# Side-chain changes in a minibinder for a YcfA-like protein

The target is a bacterial YcfA-like protein.

Target sequence: MPKTPRLTAKEVIKQLKQSGFIEVSQTGSHLKLFNPETKRTAIVPIHQGKMIPIGTLKSIEKQSGISFK

Starting binder sequence: SLSVEERMRRLERAFRRGEVSPIRTADRLMDIGEDVIYRDARVALRYANRFERMARARLRRGDREAFELLLGIRVARLYINIAIEEEENQ

Modelled complex:
Amino acid sequence: MPKTPRLTAKEVIKQLKQSGFIEVSQTGSHLKLFNPETKRTAIVPIHQGKMIPIGTLKSIEKQSGISFK
Amino acid sequence: SLSVEERMRRLERAFRRGEVSPIRTADRLMDIGEDVIYRDARVALRYANRFERMARARLRRGDREAFELLLGIRVARLYINIAIEEEENQ
């Protein structure tokens, strides 16, 4: 049964960057990334060492247009 | 320990008093949105609407940080909408 992957913020950011997103700023615990090709913004919460909750990952997928592996 | 409504009420009061900047407000709204994905989504939706009206008023006065607040509200709405959709699909 395929599962949504369990990913840390670092792993999500890596996949976003591989898809053309660049880091543009950080406010508190939220890192903002922007894809200049698609004009999409993605906000990733940074919680050191923790896996991103599945609902949070779903939100980032909707923000970015990226399906995470 | 505080309910989503109490957190939102305190945040709105602080924002109206100028005790938190629009950028800090956006950060806190996104934190609350992440927490409401599992409950209290309708309350959070009401407050997202209120903050959006306040952010737009700030933009009309030239407060450019309000663009960041609108972005934070948009992200919070994504969490809220996901939670509402999950409820309705059960």
């Amino acid at each position: 049964m395929p599962k949504t992957p369990r990913l840390t913020a670092k792993e999500v950011i890596k996949q976003l960057k591989q898809s053309g997103f660049i880091e543009v700023s950080q406010t508190g615990s939220h890192l903002k990334l922007f894809n200049p090709e698609t004009k999409r913004t993605a906000i990733v919460p940074i919680h050191q060492g923790k896996m991103i909750p599945i609902g949070t990952l779903k939100s980032i997928e909707k923000q970015s247009g990226i399906s995470f592996k | 320990s505080l309910s989503v409504e109490e957190r939102m009420r305190r945040l709105e009061r602080a924002f109206r008093r100028g005790e938190v900047s629009p950028i800090r407000t956006a950060d806190r709204l996104m934190d609350i949105g992440e927490d409401v994905i599992y409950r209290d989504a309708r309350v959070a939706l009401r407050y997202a609407n209120r903050f959006e009206r306040m952010a737009r008023a700030r933009l009309r006065r030239g407060d450019r940080e309000a663009f960041e607040l609108l972005l934070g509200i948009r992200v919070a709405r994504l969490y809220i909408n996901i939670a509402i959709e999950e409820e309705e699909n059960q």

All structures and binding effects here are computed predictions, and experiments might show something different.

## Binder helices 2 and 4 and the helix between them

My guess from the predictions is that M30P with I82Y weakens binding. Neither the starting design nor this mutant settles convincingly on the target, so there are no contacts to compare. Proline may strain binder helix 2, and tyrosine adds bulk to helix 4, but their effects cannot be separated. The starting design remains the parent sequence, the best so far and the basis for the next mutant.

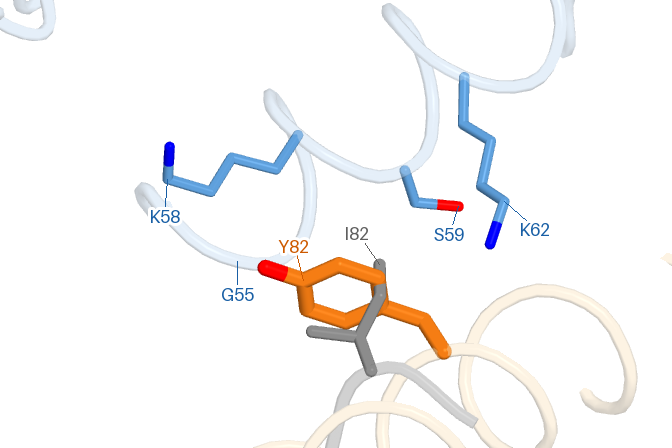
I82Y is shown with the old side chain in gray, the new one in orange, and target Gly55, Lys58, Ser59 and Lys62 in blue. The close-ups each come from a single predicted structure, whose polar contacts are dashed; the text counts only contacts that most of the models share.

With D27V and Y79T, the modelled complex seems more loosely bound. Helix 2 gives up a carboxylate and helix 4 an aromatic ring, both for beta-branched residues, which generally suit helices poorly. The binder's placement is still too uncertain for contacts to explain the result, and both changes are dropped.

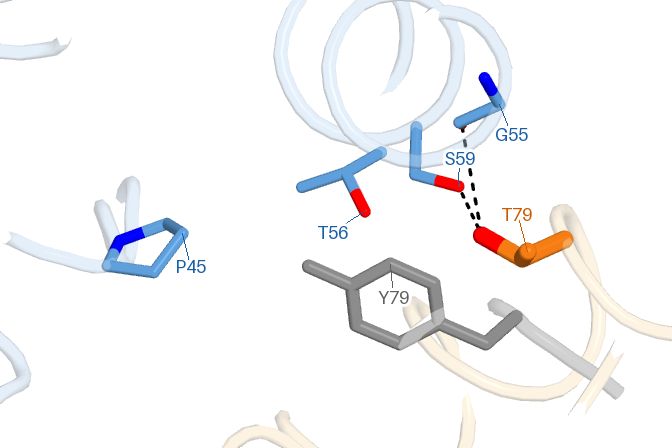
Y79T is shown near target Pro45, Gly55, Thr56 and Ser59.

For E34F with L71F, the predicted call is reduced binding. Adding an aromatic ring to each of helices 2 and 4 offers more hydrophobic surface, yet still produces no well-defined complex. The parent sequence stays.

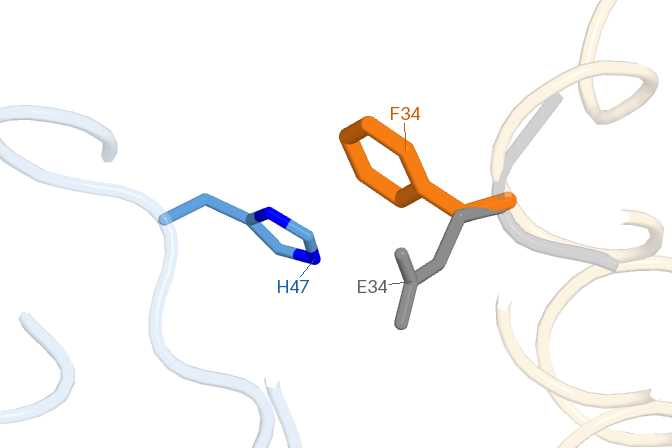
E34F is shown near target His47, with the old binder laid onto the new pose.

Together, G33A, R39K and N49D are expected to strengthen the complex greatly. The binder now has a defined position on the target, although neither Ala33 in helix 2 nor Lys39 and Asp49 in helix 3 keeps a lasting contact with it. The benefit is therefore probably indirect. Alanine favors a helix more than glycine does, and Asp49 alters the surface charge, but no single change can take the credit. All three enter the parent sequence.

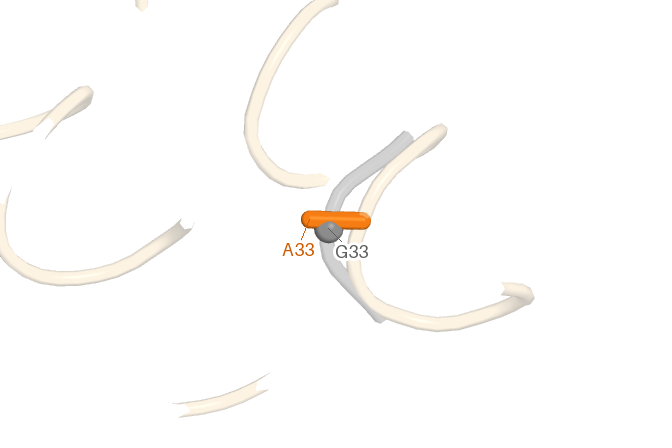
G33A is shown with no target residue close enough to draw.

## Around target His30 and Lys32

What E34Q does to predicted binding is weaken it sharply. In the parent sequence, Glu34 on helix 2 hydrogen-bonds to target His30 and rests against target Pro45. With glutamine, the binder can no longer be placed reliably. The two side chains are nearly the same size, which suggests that the negative charge, or the pair of acceptor oxygens, is what matters. Glu34 stays.

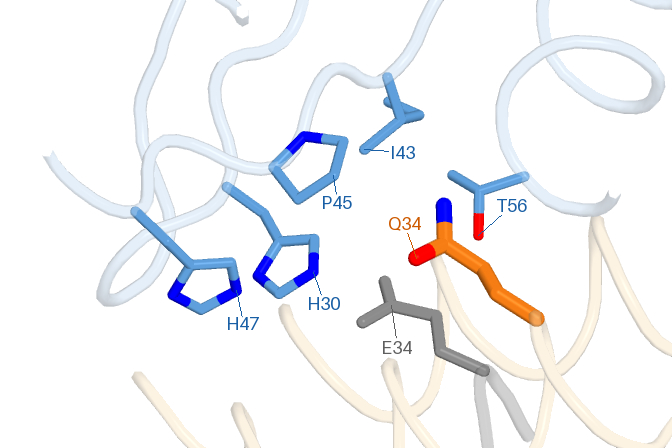
E34Q is shown with target His30, Ile43, Pro45, His47 and Thr56.

With E68D and E85W, both in helix 4, the computed complex seems far more loosely bound. Binder Glu68 forms a salt bridge with target Lys32, while binder Glu85 only grazes target Lys62. The mutant has no dependable binding position. Aspartate may be too short for the bridge, or tryptophan too bulky for the edge of the interface, and neither is kept.

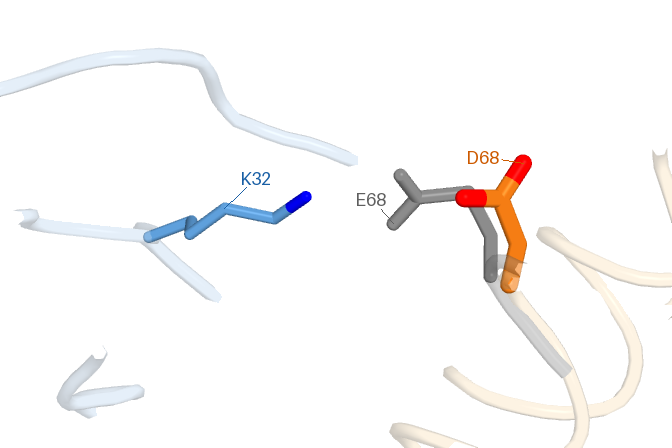
E68D is shown with target Lys32.

## The target helix and the neighboring strands

My reading of the prediction is that V75L with L78I weakens binding. On helix 4, Val75 lies against target Ile43 and Gln63, and Leu78 against that same glutamine. In the mutant, Leu75 meets only target Ile43, while Ile78 reaches both.

The whole binder also shifts. Its Asp27 gains a hydrogen bond to target Ser29, and its Tyr79 settles against target Ile43 and hydrogen-bonds to that residue's backbone. In exchange, binder Ile23 and Asp27 lose their packing with target Thr27, as does binder Met30 with target Ile43. The new hydrogen bonds apparently do not repay the lost fit, and the parent sequence stands.

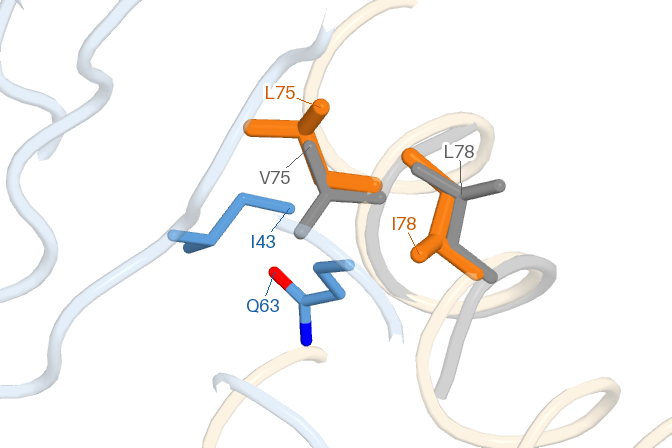
L78I and V75L are shown with target Ile43 and Gln63, with the old binder laid onto the new pose.

For I82L, the predicted call is greatly reduced binding. Either side chain at this helix 4 position sits against target Lys58, Ser59 and Lys62, so the contacts do not explain the loss. Isoleucine branches closer to the backbone and may fill the site more closely. Ile82 is retained.

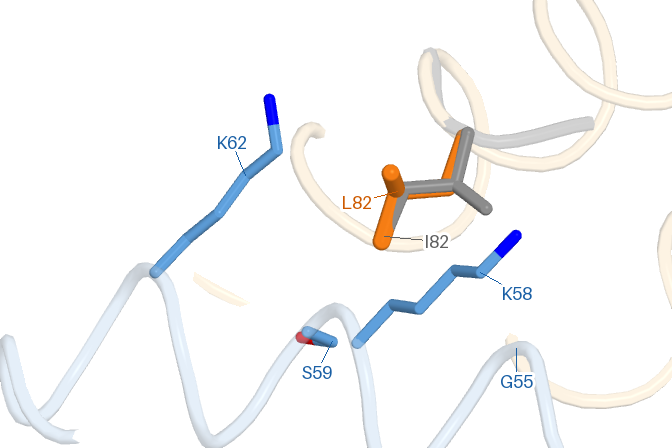
I82L is shown with target Gly55, Lys58, Ser59 and Lys62.

Note that I23G with E85D is expected to weaken the complex substantially. Ile23 on helix 2 presses against target Thr27, which glycine hardly reaches. Position 85 on helix 4 only brushes target Lys62 with either acid. Elsewhere, the salt bridge from binder Glu68 to target Lys32 disappears. Lost packing and the lost bridge are plausible causes, though neither change is tested alone. Both are discarded.

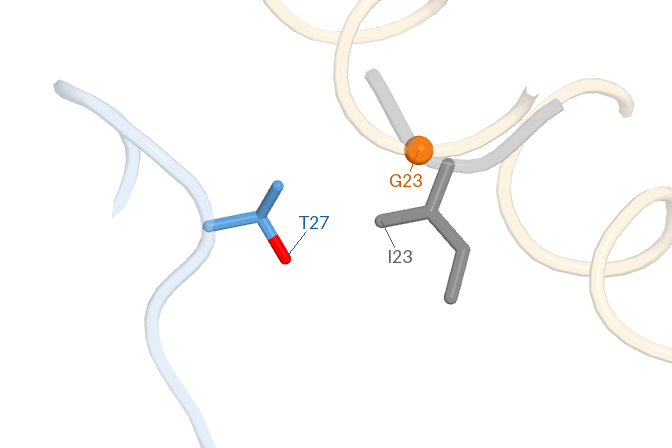
I23G is shown with target Thr27.

What D31G and E34R do to modelled binding is weaken it severely. In the parent sequence, these helix 2 acids hydrogen-bond to target Ser29 and His30 respectively, and Glu34 also touches target Pro45. The mutant finds no reliable place on the target. Glycine removes one acceptor side chain and arginine reverses the other's charge, so the result fits the preference for an acid suggested by E34Q. Both acids stay.

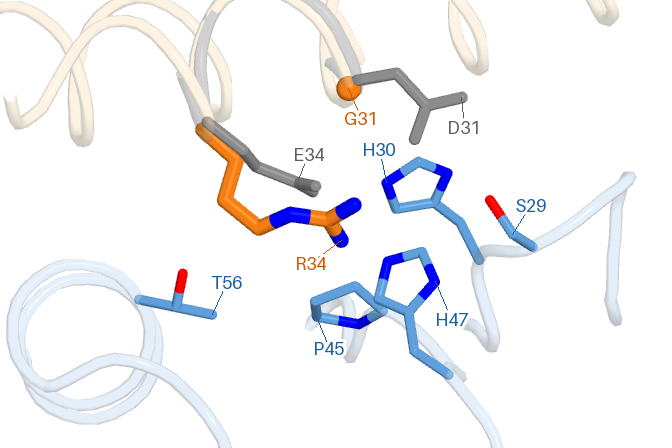
E34R and D31G are shown with target Ser29, His30, Pro45, His47 and Thr56, with the mutant laid onto the earlier design's pose.

With L78D, the predicted complex seems more loosely bound. Leu78 on helix 4 leans on target Gln63, whereas aspartate contacts target Lys62 and forms a salt bridge with it. Meanwhile binder Val75 loses target Gln63, and binder Ile82 loses target Lys58 and Lys62. Long polar side chains like these offer carbon stems for hydrophobic packing, which here seems worth more than the new charge pair. Leu78 remains.

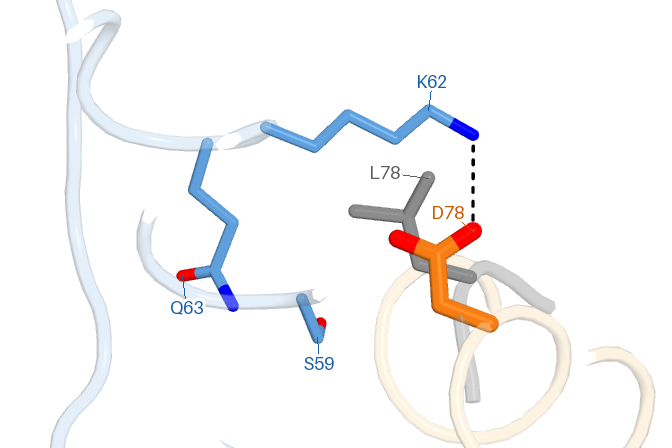
L78D is shown with target Ser59, Lys62 and Gln63.

My guess from the modelling is that Y79F with I82A weakens binding a great deal. On helix 4, either ring at position 79 covers target Thr56 and Ser59. Ala82, however, touches only target Gly55, giving up isoleucine's contacts with target Lys58, Ser59 and Lys62. That makes position 82 a natural suspect, but the missing tyrosine hydroxyl may also count. Neither change is carried forward.

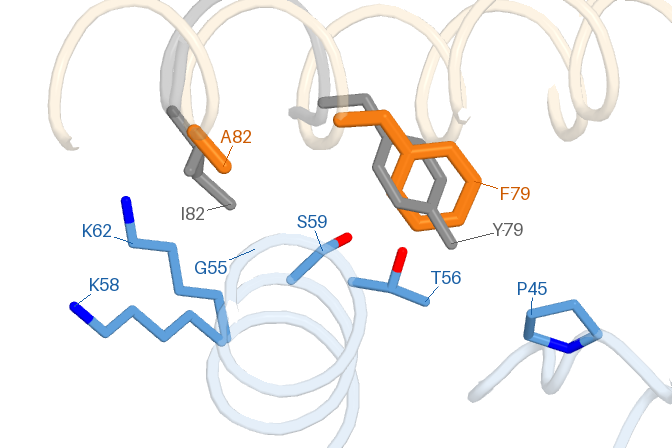
Y79F and I82A are shown with target Pro45, Gly55, Thr56, Lys58, Ser59 and Lys62.

## The binder's contact face and its surroundings

For Y38G, the predicted call is enhanced binding. Position 38 in helix 3 makes no persistent contact with the target before or after, so contacts do not account for the gain. Removing the ring might let the binder's helices settle differently. Gly38 joins the parent sequence.

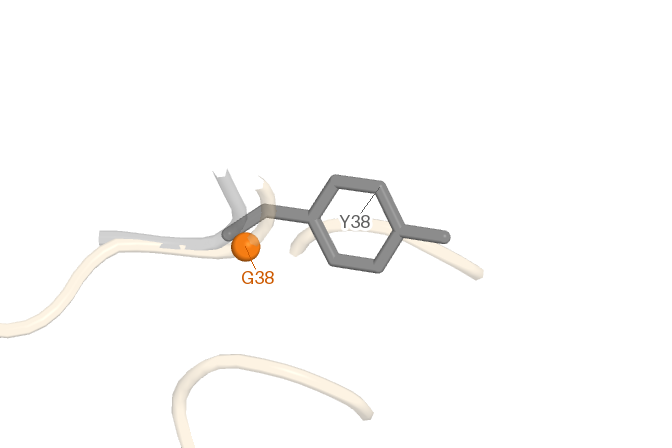
Y38G is shown with no target residue near enough to draw.

M30S is expected to weaken the complex greatly. Met30 on helix 2 lies across target His30 and Ile43, and with serine the binder's placement becomes uncertain. A long, flexible, nonpolar side chain can cover both of these strand residues, which a short polar one probably cannot. Met30 is kept.

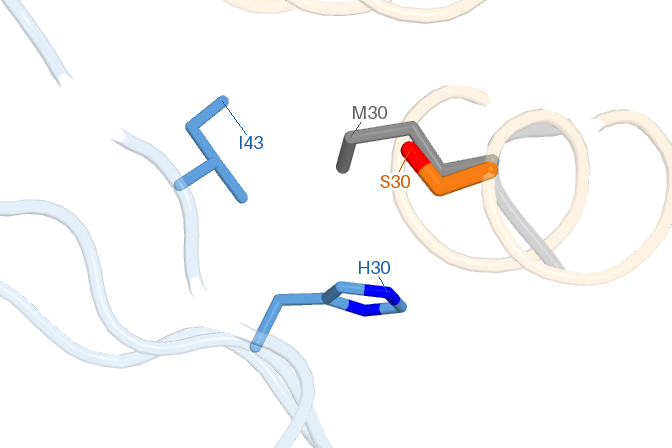
M30S is shown with target His30 and Ile43.

What D31E, V75T and L78D do to computed binding is weaken it sharply. In the current parent sequence, Asp31 on helix 2 only skims target Ser29 and His30. On helix 4, Val75 meets target Ile43 and Gln63, and Leu78 meets target Lys62 and Gln63. The mutant has no well-defined position. Making this hydrophobic patch polar is a likely cause, in line with L78D alone, though the longer acid at position 31 may contribute. All three changes are dropped.

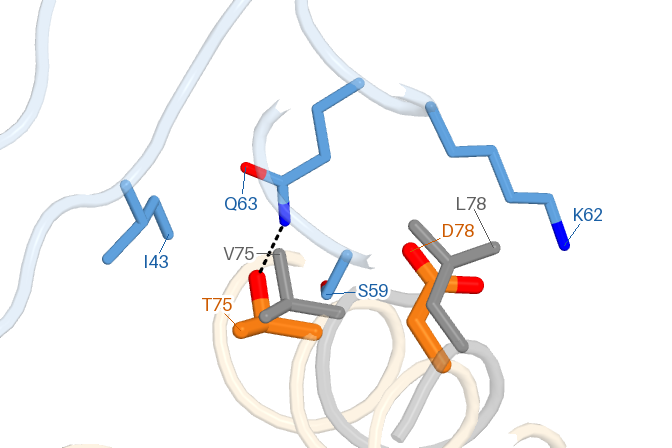
V75T and L78D are shown with target Ile43, Ser59, Lys62 and Gln63.

With R24E and I80P, the modelled complex seems more tightly bound. Neither position 24 in helix 2 nor position 80 in helix 4 holds a consistent target contact, before or after. Elsewhere, binder Glu86 gains a salt bridge with target Lys58, while binder Leu78 leaves target Lys62. A more negative binder may suit this lysine-bearing surface, and proline may bend helix 4, but the two effects cannot be separated. Both changes are kept.

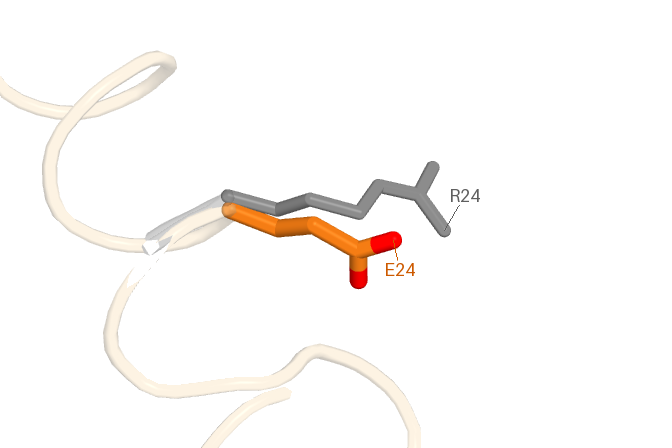
R24E is shown with no target residue close enough to draw.

## The interface as a whole

The best design overall carries R24E, G33A, Y38G, R39K, N49D and I80P. It is predicted to bind far better than the start, with a confidently modelled interface. None of the changed residues makes a steady target contact, so they presumably help to present side chains that were there from the beginning.

Final binder sequence: SLSVEERMRRLERAFRRGEVSPIETADRLMDIAEDVIGKDARVALRYADRFERMARARLRRGDREAFELLLGIRVARLYPNIAIEEEENQ

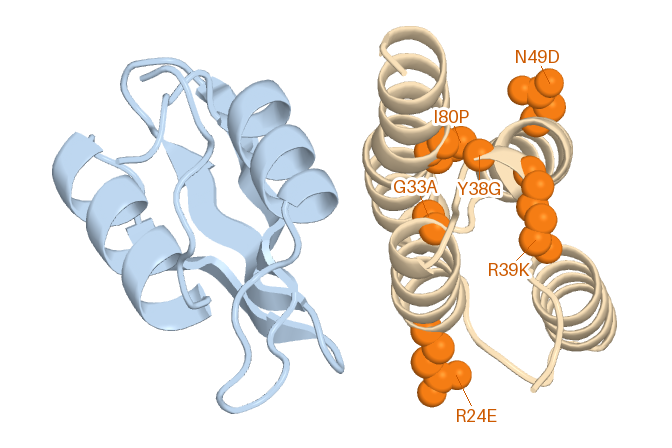
The whole final complex is shown with the target in pale blue, the binder in pale orange, and side chains that differ from the start as orange spheres.

On binder helix 2, the predictions favor nonpolar side chains interleaved with acids. Ile23 covers target Thr27, and Met30 spans target His30 and Ile43. Binder Asp27 hydrogen-bonds to target His30 and the backbone of target Ser29. Binder Glu34 also bonds to target His30, a role in which glutamine is predicted to be a poor substitute.

On helix 4, they favor a largely hydrophobic stripe with an acid at each end. Leu71 lies against target Lys32, Thr41 and Ile43, Val75 against target Ile43 and Gln63, and Leu78 against target Gln63. Binder Tyr79 covers target Thr56 and hydrogen-bonds to target Ser59, while binder Ile82 fits among target Lys58, Ser59 and Lys62. The flanking acids, Glu68 and Glu86, pair with target Lys32 and Lys58 respectively.

The predictions argue against neutralizing binder Glu34, replacing Met30 with a small polar residue, or putting charge into the stripe, even for a salt bridge. Similar-looking swaps such as I82L also deserve caution. They favor preserving the shape and chemistry of the contact face while exploring the positions that support it.